# Tuning a nanobody against the sliding clamp of a cyanobacterial DNA polymerase III

The target is the C-terminal domain-containing protein of the DNA polymerase III beta sliding clamp from Cyanophyceae.

Target sequence: MIPKQSETSFSIDRLCLLSAIERVALLSAKESRMVKISIGQKNLTVSTEGKDIGSGKESVEIESLEGEPMDLAFNIKYLTDILRTTGSSKVCFLANKPLSPVIVRPDGAEKTIFLVVPMQPRA

Starting nanobody, with both chains numbered sequentially from the first residue shown: QVQLVESGGGLVQAGGSLRLSCAVSGRTLSNYNIGWFRQAPGKEREFVAGILGGRGLAYVADSAKGRFTISRDNAKNSVYLQMDSLKPEDTALYYCAADRARAFRIDLDSGSYAYWGQGTQVTVSS

In silico complex, binder last:
């Protein structure tokens, strides 16, 4: 089954992703509001726009990648708020078009889903 | 008080389509998240689709993904559930439910919704 042309989905350990975002944001020192997520086949890379410091960049393993690798950017607070709110060990991301809403679904029998709109990344 | 009235249910052959409507009165629809739930006899209510307040980001449950579409028309204060490729297992009493809008979040649990309609029956024959 081939996913729709713009669909990309993957599962990731919630706390690993949250911790990576927090560490990268802390290393940026400036008040960056955006985190970049570069999704690959077996990992994603978390980074920010902090230019004055050794760039905070972390790789986190992902599972079950379907669709094409892609790059997304999110408001740090919105994404970390979502990751802190759910209690599940893993979350599934479903992204369609680069600027369309992304679904974040807790793995398992979670009774809530989250929708977050990606930011437009800067060149 | 928010009042919800469902309509559009009926009997349809498998593979057919129905469009359910949820008319909202008493309050402005854009301030509410709306969920569609369904309940077959002897079963718990289950989430079918939901739409956030405001501009209406939407989510459809996995069992209905690709077959059902939820939309809103704030000018008519109404939410719609377009149901295509209907199957006998879609047979149920369908309810719309409302709760105050919350950013980013659609609740799949029926207990999170404060207001409910009376339901409209959908019956899909083989």
């Amino acid at each position: 089954m081939i996913p729709k042309q713009s669909e990309t989905s993957f599962s990731i350990d919630r706390l690993c992703l949250l911790s990576a975002i927090e560490r990268v944001a802390l290393l940026s020192a400036k008040e960056s509001r955006m985190v970049k997520i570069s999704i690959g086949q077996k990992n994603l890379t978390v980074s920010t726009e902090g230019k004055d410091i050794g760039s905070g960049k972390e790789s986190v393993e992902i599972e079950s990648l379907e669709g094409e690798p892609m790059d997304l950017a999110f408001n740090i607070k919105y994404l970390t708020d979502i990751l802190r709110t759910t209690g599940s060990s893993k979350v599934c991301f479903l992204a369609n078009k680069p600027l369309s809403p992304v679904i974040v679904r807790p793995d398992g029998a979670e009774k809530t889903i989250f929708l977050v709109v990606p930011m437009q990344p800067r060149a | 008080q928010v009042q919800l009235v469902e309509s559009g249910g009926g009997l349809v052959q498998a593979g057919g389509s129905l469009r359910l409507s949820c008319a909202v009165s008493g309050r402005t629809l854009s301030n509410y998240n709306i969920g569609w739930f369904r309940q077959a006899p002897g079963k718990e209510r289950e989430f079918v689709a939901g739409i956030l307040g405001g501009r209406g980001l939407a989510y459809v449950a996995d069992s209905a993904k690709g077959r059902f579409t939820i939309s809103r028309d704030n000018a008519k204060n109404s939410v719609y559930l377009q149901m295509d490729s209907l199957k006998p297992e879609d047979t149920a009493l369908y309810y719309c439910a409302a709760d105050r809008a919350r950013a980013f979040r659609i609740d799949l649990d029926s207990g999170s919704y404060a207001y409910w309609g009376q339901g409209t029956q959908v019956t899909v024959s083989s």

Every structure and every outcome described here is a model's computed view of the interface, not a laboratory measurement.

## 1. L52Y in CDR2

The first variant replaced Leu52, a CDR2 residue of the binder whose greasy side chain rested against Leu115 on a strand of the target. Tyrosine is larger, aromatic and carries a polar hydroxyl.

By the model, this variant was far less likely to bind, and the starting design remained the reference. No dependable placement emerged for the altered nanobody, so no new contacts can be read from it. A likely reason is size: the space that leucine filled beside Leu115 may not admit a bulkier ring.

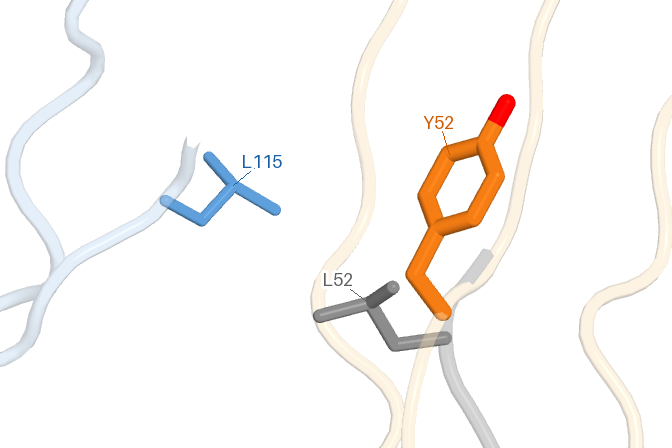
L52Y beside target residue Leu115, with the old side chain in gray, the new one in orange and the target in blue, the variant being laid onto the earlier design's pose. Dashes in these pictures mark polar contacts in a single prediction; the description keeps to bonds found in a majority of the models.

## 2. Y59W in CDR2

Tyr59 lies near the end of CDR2, where its ring sat against Ile103 and Ile113, two strand residues of the target. The change to tryptophan kept an aromatic side chain but made it larger and removed the hydroxyl.

The variant ranked lower than the reference, which stayed as it was. Trp59 still touched both isoleucines, but contacts elsewhere disappeared: binder Leu52 no longer met target Leu115, and binder Leu108 no longer met target Ile113. The extra bulk may have disturbed these neighbors while preserving its own contacts.

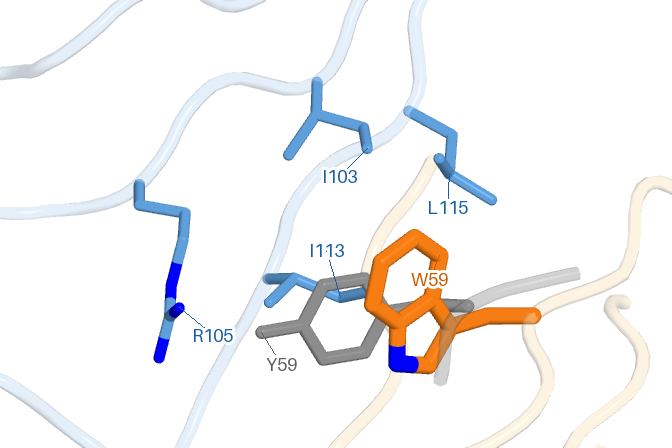
Y59W near target residues Ile103, Arg105, Ile113 and Leu115.

## 3. D109T in CDR3

Asp109 sits toward the far end of the long CDR3 loop, and in the reference it made only marginal contact with Lys111, a loop residue of the target. Threonine is similar in size but uncharged.

The predicted effect was neutral: the variant ranked about level, and the reference was kept. Thr109 lay more closely against Lys111 than the aspartate had. That gain may have been offset by losing a negative charge near a positively charged lysine.

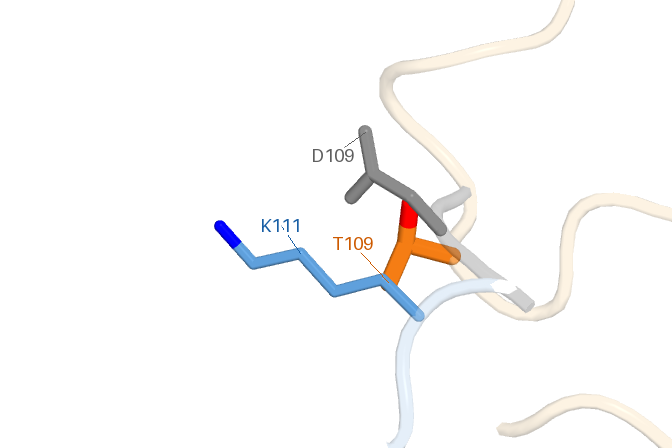
D109T near target residue Lys111.

## 4. Y59L in CDR2

This variant returned to Tyr59, still touching target residues Ile103 and Ile113 in the reference, and put leucine there. The new side chain is hydrophobic but smaller, with neither ring nor hydroxyl.

It came out behind in the prediction, so tyrosine was retained. Leu59 held on to both isoleucines and also reached Pro3, near the start of the target chain. Counting neighbors therefore does not explain the result; the loss of tyrosine's aromatic, partly polar character is a plausible cause.

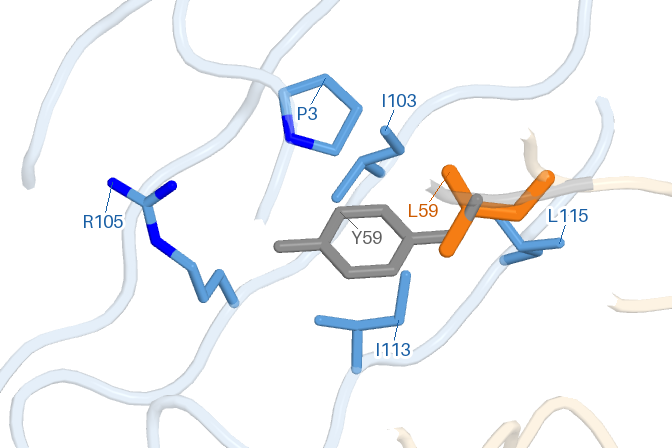
Y59L near target residues Pro3, Ile103, Arg105, Ile113 and Leu115.

## 5. D107Y in CDR3

Asp107, in the middle of the binding stretch of CDR3, formed a hydrogen bond with Thr112 on a target strand. Tyrosine traded its compact, negatively charged side chain for a large aromatic one.

The model expected weaker binding, and the reference did not change. The hydrogen bond was gone, and Tyr107 made only glancing contact with Lys111 and Thr112. Losing a small polar partner for the threonine, without gaining a well-packed ring, probably accounts for the drop.

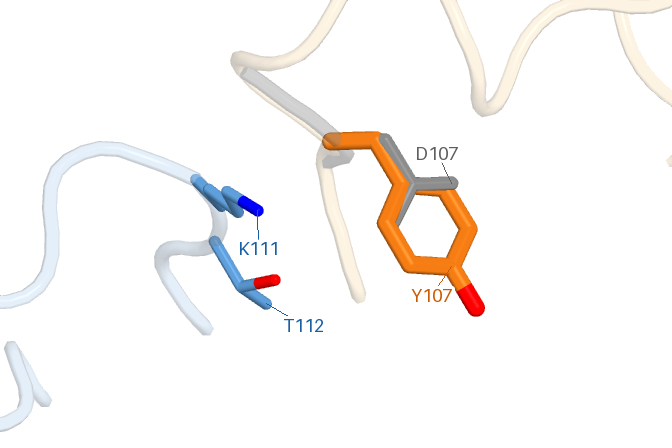
D107Y near target residues Lys111 and Thr112.

## 6. L29V in CDR1

Leu29 belongs to CDR1 and had no lasting contact with the target. Valine preserves the hydrophobic character in a slightly smaller side chain.

The predicted effect was positive, and L29V was carried forward into the reference. Val29 had no steady target contact either, so the interface contacts do not explain the gain. An indirect effect through the nanobody's own packing is possible, but nothing here shows it.

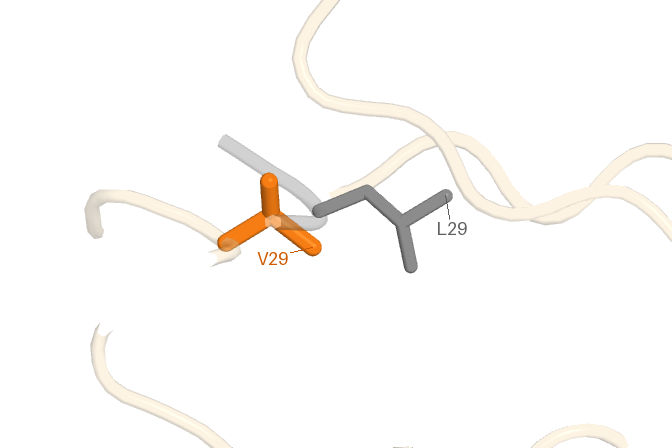
L29V in CDR1, where no target residue is close enough to be drawn.

## 7. I106L in CDR3

Ile106 lies at the heart of CDR3. Its backbone hydrogen-bonded with the backbone of target Ile113, while its side chain rested on Ile113 and Leu115. Leucine has the same size and greasiness, but branches differently.

This variant was more likely to bind, by the model, and became the reference, now carrying L29V + I106L. The backbone pairing survived and Leu106 still covered Ile113, though its contact with Leu115 was lost. The listed contacts thus give no clear reason; leucine's different shape may simply fit better.

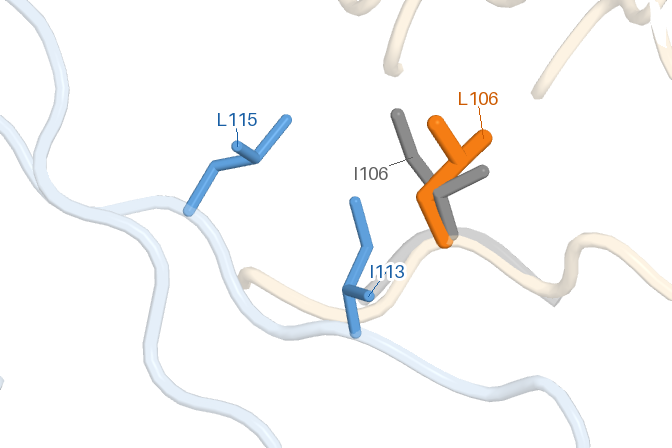
I106L near target residues Ile113 and Leu115.

## 8. L106M in CDR3

The same position was changed again, from the Leu106 just adopted to methionine, which is also hydrophobic but unbranched and more flexible. Leu106 was pairing through its backbone with target Ile113 and covering that residue's side chain.

The two ranked about equally, and the reference kept its leucine. Met106 retained the backbone pairing and the contact with Ile113, and touched Leu115 as well. That extra contact brought no predicted benefit, which suggests that reaching Leu115 from this position matters little.

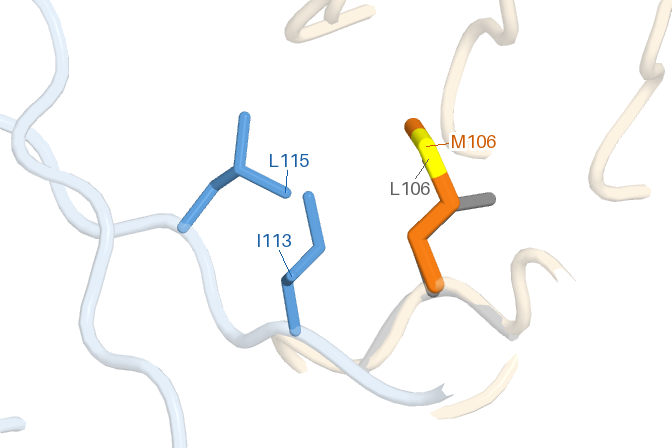
L106M near target residues Ile113 and Leu115.

## 9. R105E in CDR3

Binder Arg105 lay along Thr112 and Phe114, both on a target strand. Glutamate is shorter and reverses the charge from positive to negative.

The variant was predicted to weaken binding, so the arginine stayed. Glu105 touched the same two target residues, yet a salt bridge elsewhere, between binder Lys65 in the framework and target Glu7, vanished. Losing that pairing of opposite charges may be part of the reason, since the local contacts look unchanged.

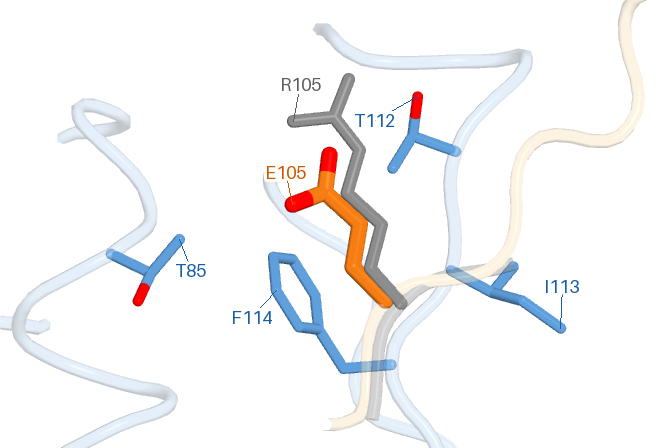
R105E near target residues Thr85, Thr112, Ile113 and Phe114.

## 10. F104L in CDR3

Phe104 opens the binding stretch of CDR3. In the reference its ring was nestled among Tyr78 and Ile82, on a target helix, and Phe114, on a strand, while its backbone hydrogen-bonded with that of Leu115. Leucine is hydrophobic too, but smaller and not aromatic.

The variant fell behind the reference, which was left alone. The backbone bond persisted, but Leu104 kept none of the three side-chain contacts. It was probably too small to fill the space the ring had occupied.

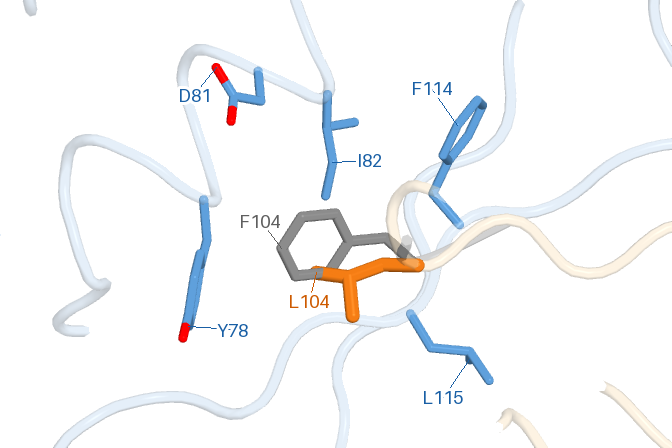
F104L near target residues Tyr78, Asp81, Ile82, Phe114 and Leu115.

## 11. L108V in CDR3

Leu108 paired through its backbone with that of Lys111 and laid its side chain over Lys111 and Ile113 of the target. Valine is one carbon shorter.

Binding was predicted to be weaker with valine, and the reference stood. Val108 kept the backbone hydrogen bond and the contact with Lys111, but lost Ile113. The shorter side chain likely gave up hydrophobic contact with that isoleucine.

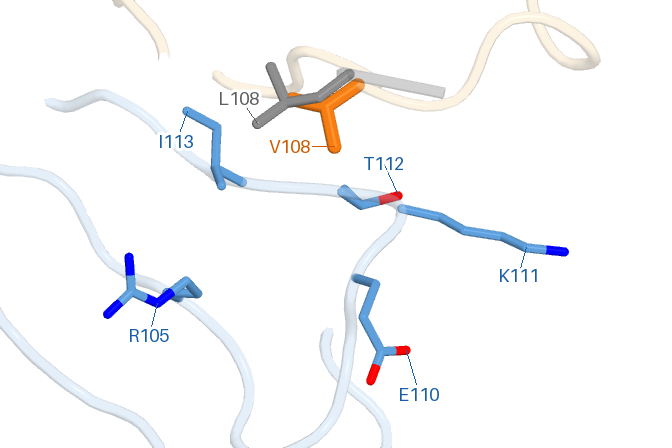
L108V near target residues Arg105, Glu110, Lys111, Thr112 and Ile113.

## 12. Y59M in CDR2

Tyr59, still against target Ile103 and Ile113, was now replaced by methionine, a flexible hydrophobic side chain without a ring.

The variant ranked lower, and tyrosine remained in the reference. Met59 touched Pro3 and Ile113 but not Ile103. Around it, binder Leu57 gained Val116, and binder Asp62 gained both contact with Pro3 and a hydrogen bond to the backbone of Lys4, while the salt bridge between binder Lys65 and target Glu7 was lost. These gains evidently did not compensate, perhaps because methionine lacks tyrosine's aromatic ring.

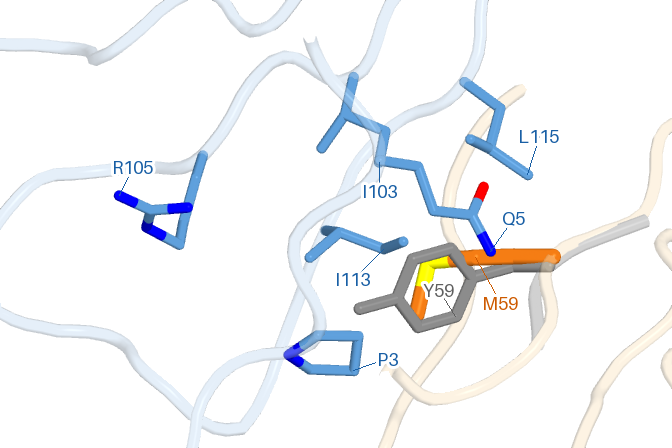
Y59M near target residues Pro3, Gln5, Ile103, Arg105, Ile113 and Leu115.

## 13. D109W in CDR3

Asp109 had by now settled against Lys111 of the target. This variant replaced its small, charged side chain with tryptophan, the bulkiest of all.

It was far less likely to bind, by the model, and the aspartate was kept. Trp109 touched Ile113 as well as Lys111, but the nanobody's whole placement on the target shifted. The likeliest cause is bulk that this part of the interface could not absorb without moving.

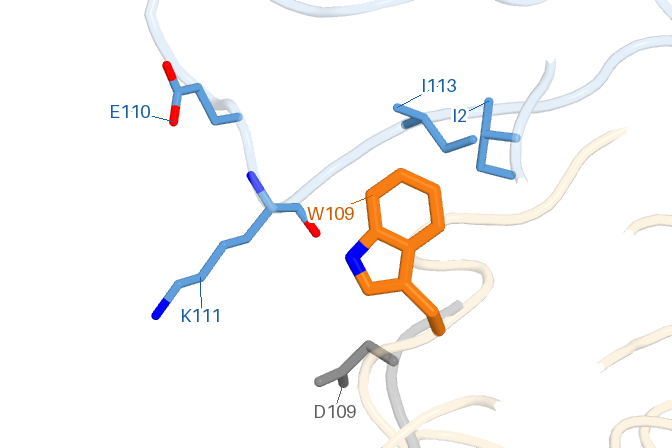
D109W near target residues Ile2, Glu110, Lys111 and Ile113, with the old binder laid onto the new pose.

## 14. F104N in CDR3

Here Phe104, with its ring among target Tyr78, Ile82 and Phe114 and its backbone paired with Leu115, gave way to asparagine, which is small and polar.

The predicted effect was negative, and the reference held. Asn104 kept the backbone pairing and added a side-chain hydrogen bond to the backbone of Leu115, but all three hydrophobic contacts were gone. One more polar bond probably could not repay the loss of a buried greasy surface.

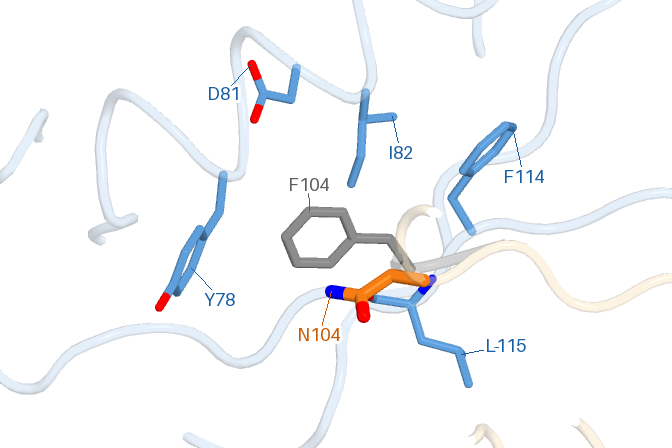
F104N near target residues Tyr78, Asp81, Ile82, Phe114 and Leu115.

## 15. F104W in CDR3

The last variant put tryptophan in place of the same Phe104, keeping an aromatic side chain but enlarging it.

It too came out behind, leaving the reference unchanged. Trp104 retained Tyr78, Ile82 and the backbone bond with Leu115, but lost Phe114. The larger ring system probably fitted the space less well than phenylalanine.

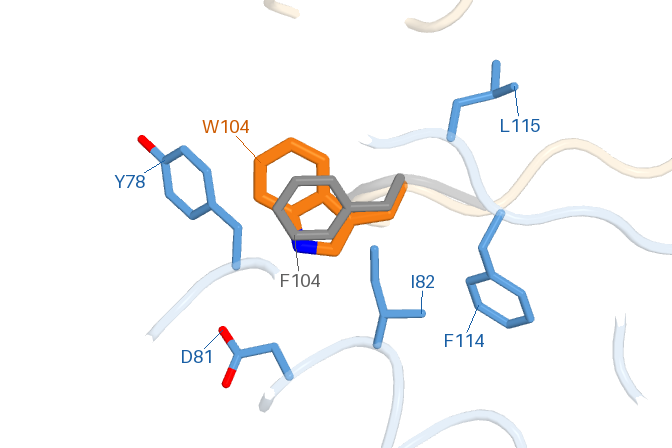
F104W near target residues Tyr78, Asp81, Ile82, Phe114 and Leu115.

## The final design

The best design overall carries L29V + I106L, and it ranks far higher than the starting nanobody in the prediction.

Final nanobody: QVQLVESGGGLVQAGGSLRLSCAVSGRTVSNYNIGWFRQAPGKEREFVAGILGGRGLAYVADSAKGRFTISRDNAKNSVYLQMDSLKPEDTALYYCAADRARAFRLDLDSGSYAYWGQGTQVTVSS

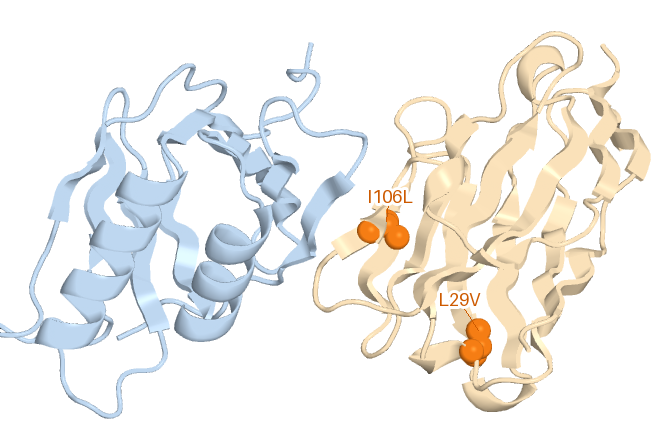
The whole final complex, with the target in pale blue, the binder in pale orange and the side chains that differ from the start as orange spheres.

## What this target wants from a binder

The predictions favor a CDR3 that runs along the target's strand from Lys111 to Leu115, pairing backbone to backbone while its side chains fill the hydrophobic surface. Position 104 wants phenylalanine: leucine and asparagine gave up the contacts with Tyr78, Ile82 and Phe114, and tryptophan kept only part of them. Position 106 wants an unbranched or leucine-like hydrophobic chain, with leucine and methionine about equal and leucine ahead of isoleucine. Position 108 favors leucine over the shorter valine.

Polar and charged residues matter between these anchors. Aspartate at 107 suits Thr112, and arginine at 105 is preferred to glutamate, though the contacts only partly say why. Position 109, beside Lys111, accepts aspartate or threonine but not the bulk of tryptophan.

In CDR2, tyrosine at 59 outranked tryptophan, leucine and methionine, so both its ring and its moderate size seem to count against Ile103 and Ile113. Leucine at 52 should not be swapped for tyrosine. In the framework, Lys65 pairs with Glu7, a contact worth preserving, although no variant tested it directly. Valine at 29 is favored for reasons the interface does not reveal.

Above all, the predictions advise against adding bulk where a side chain already fits, and against judging a change by its number of contacts alone.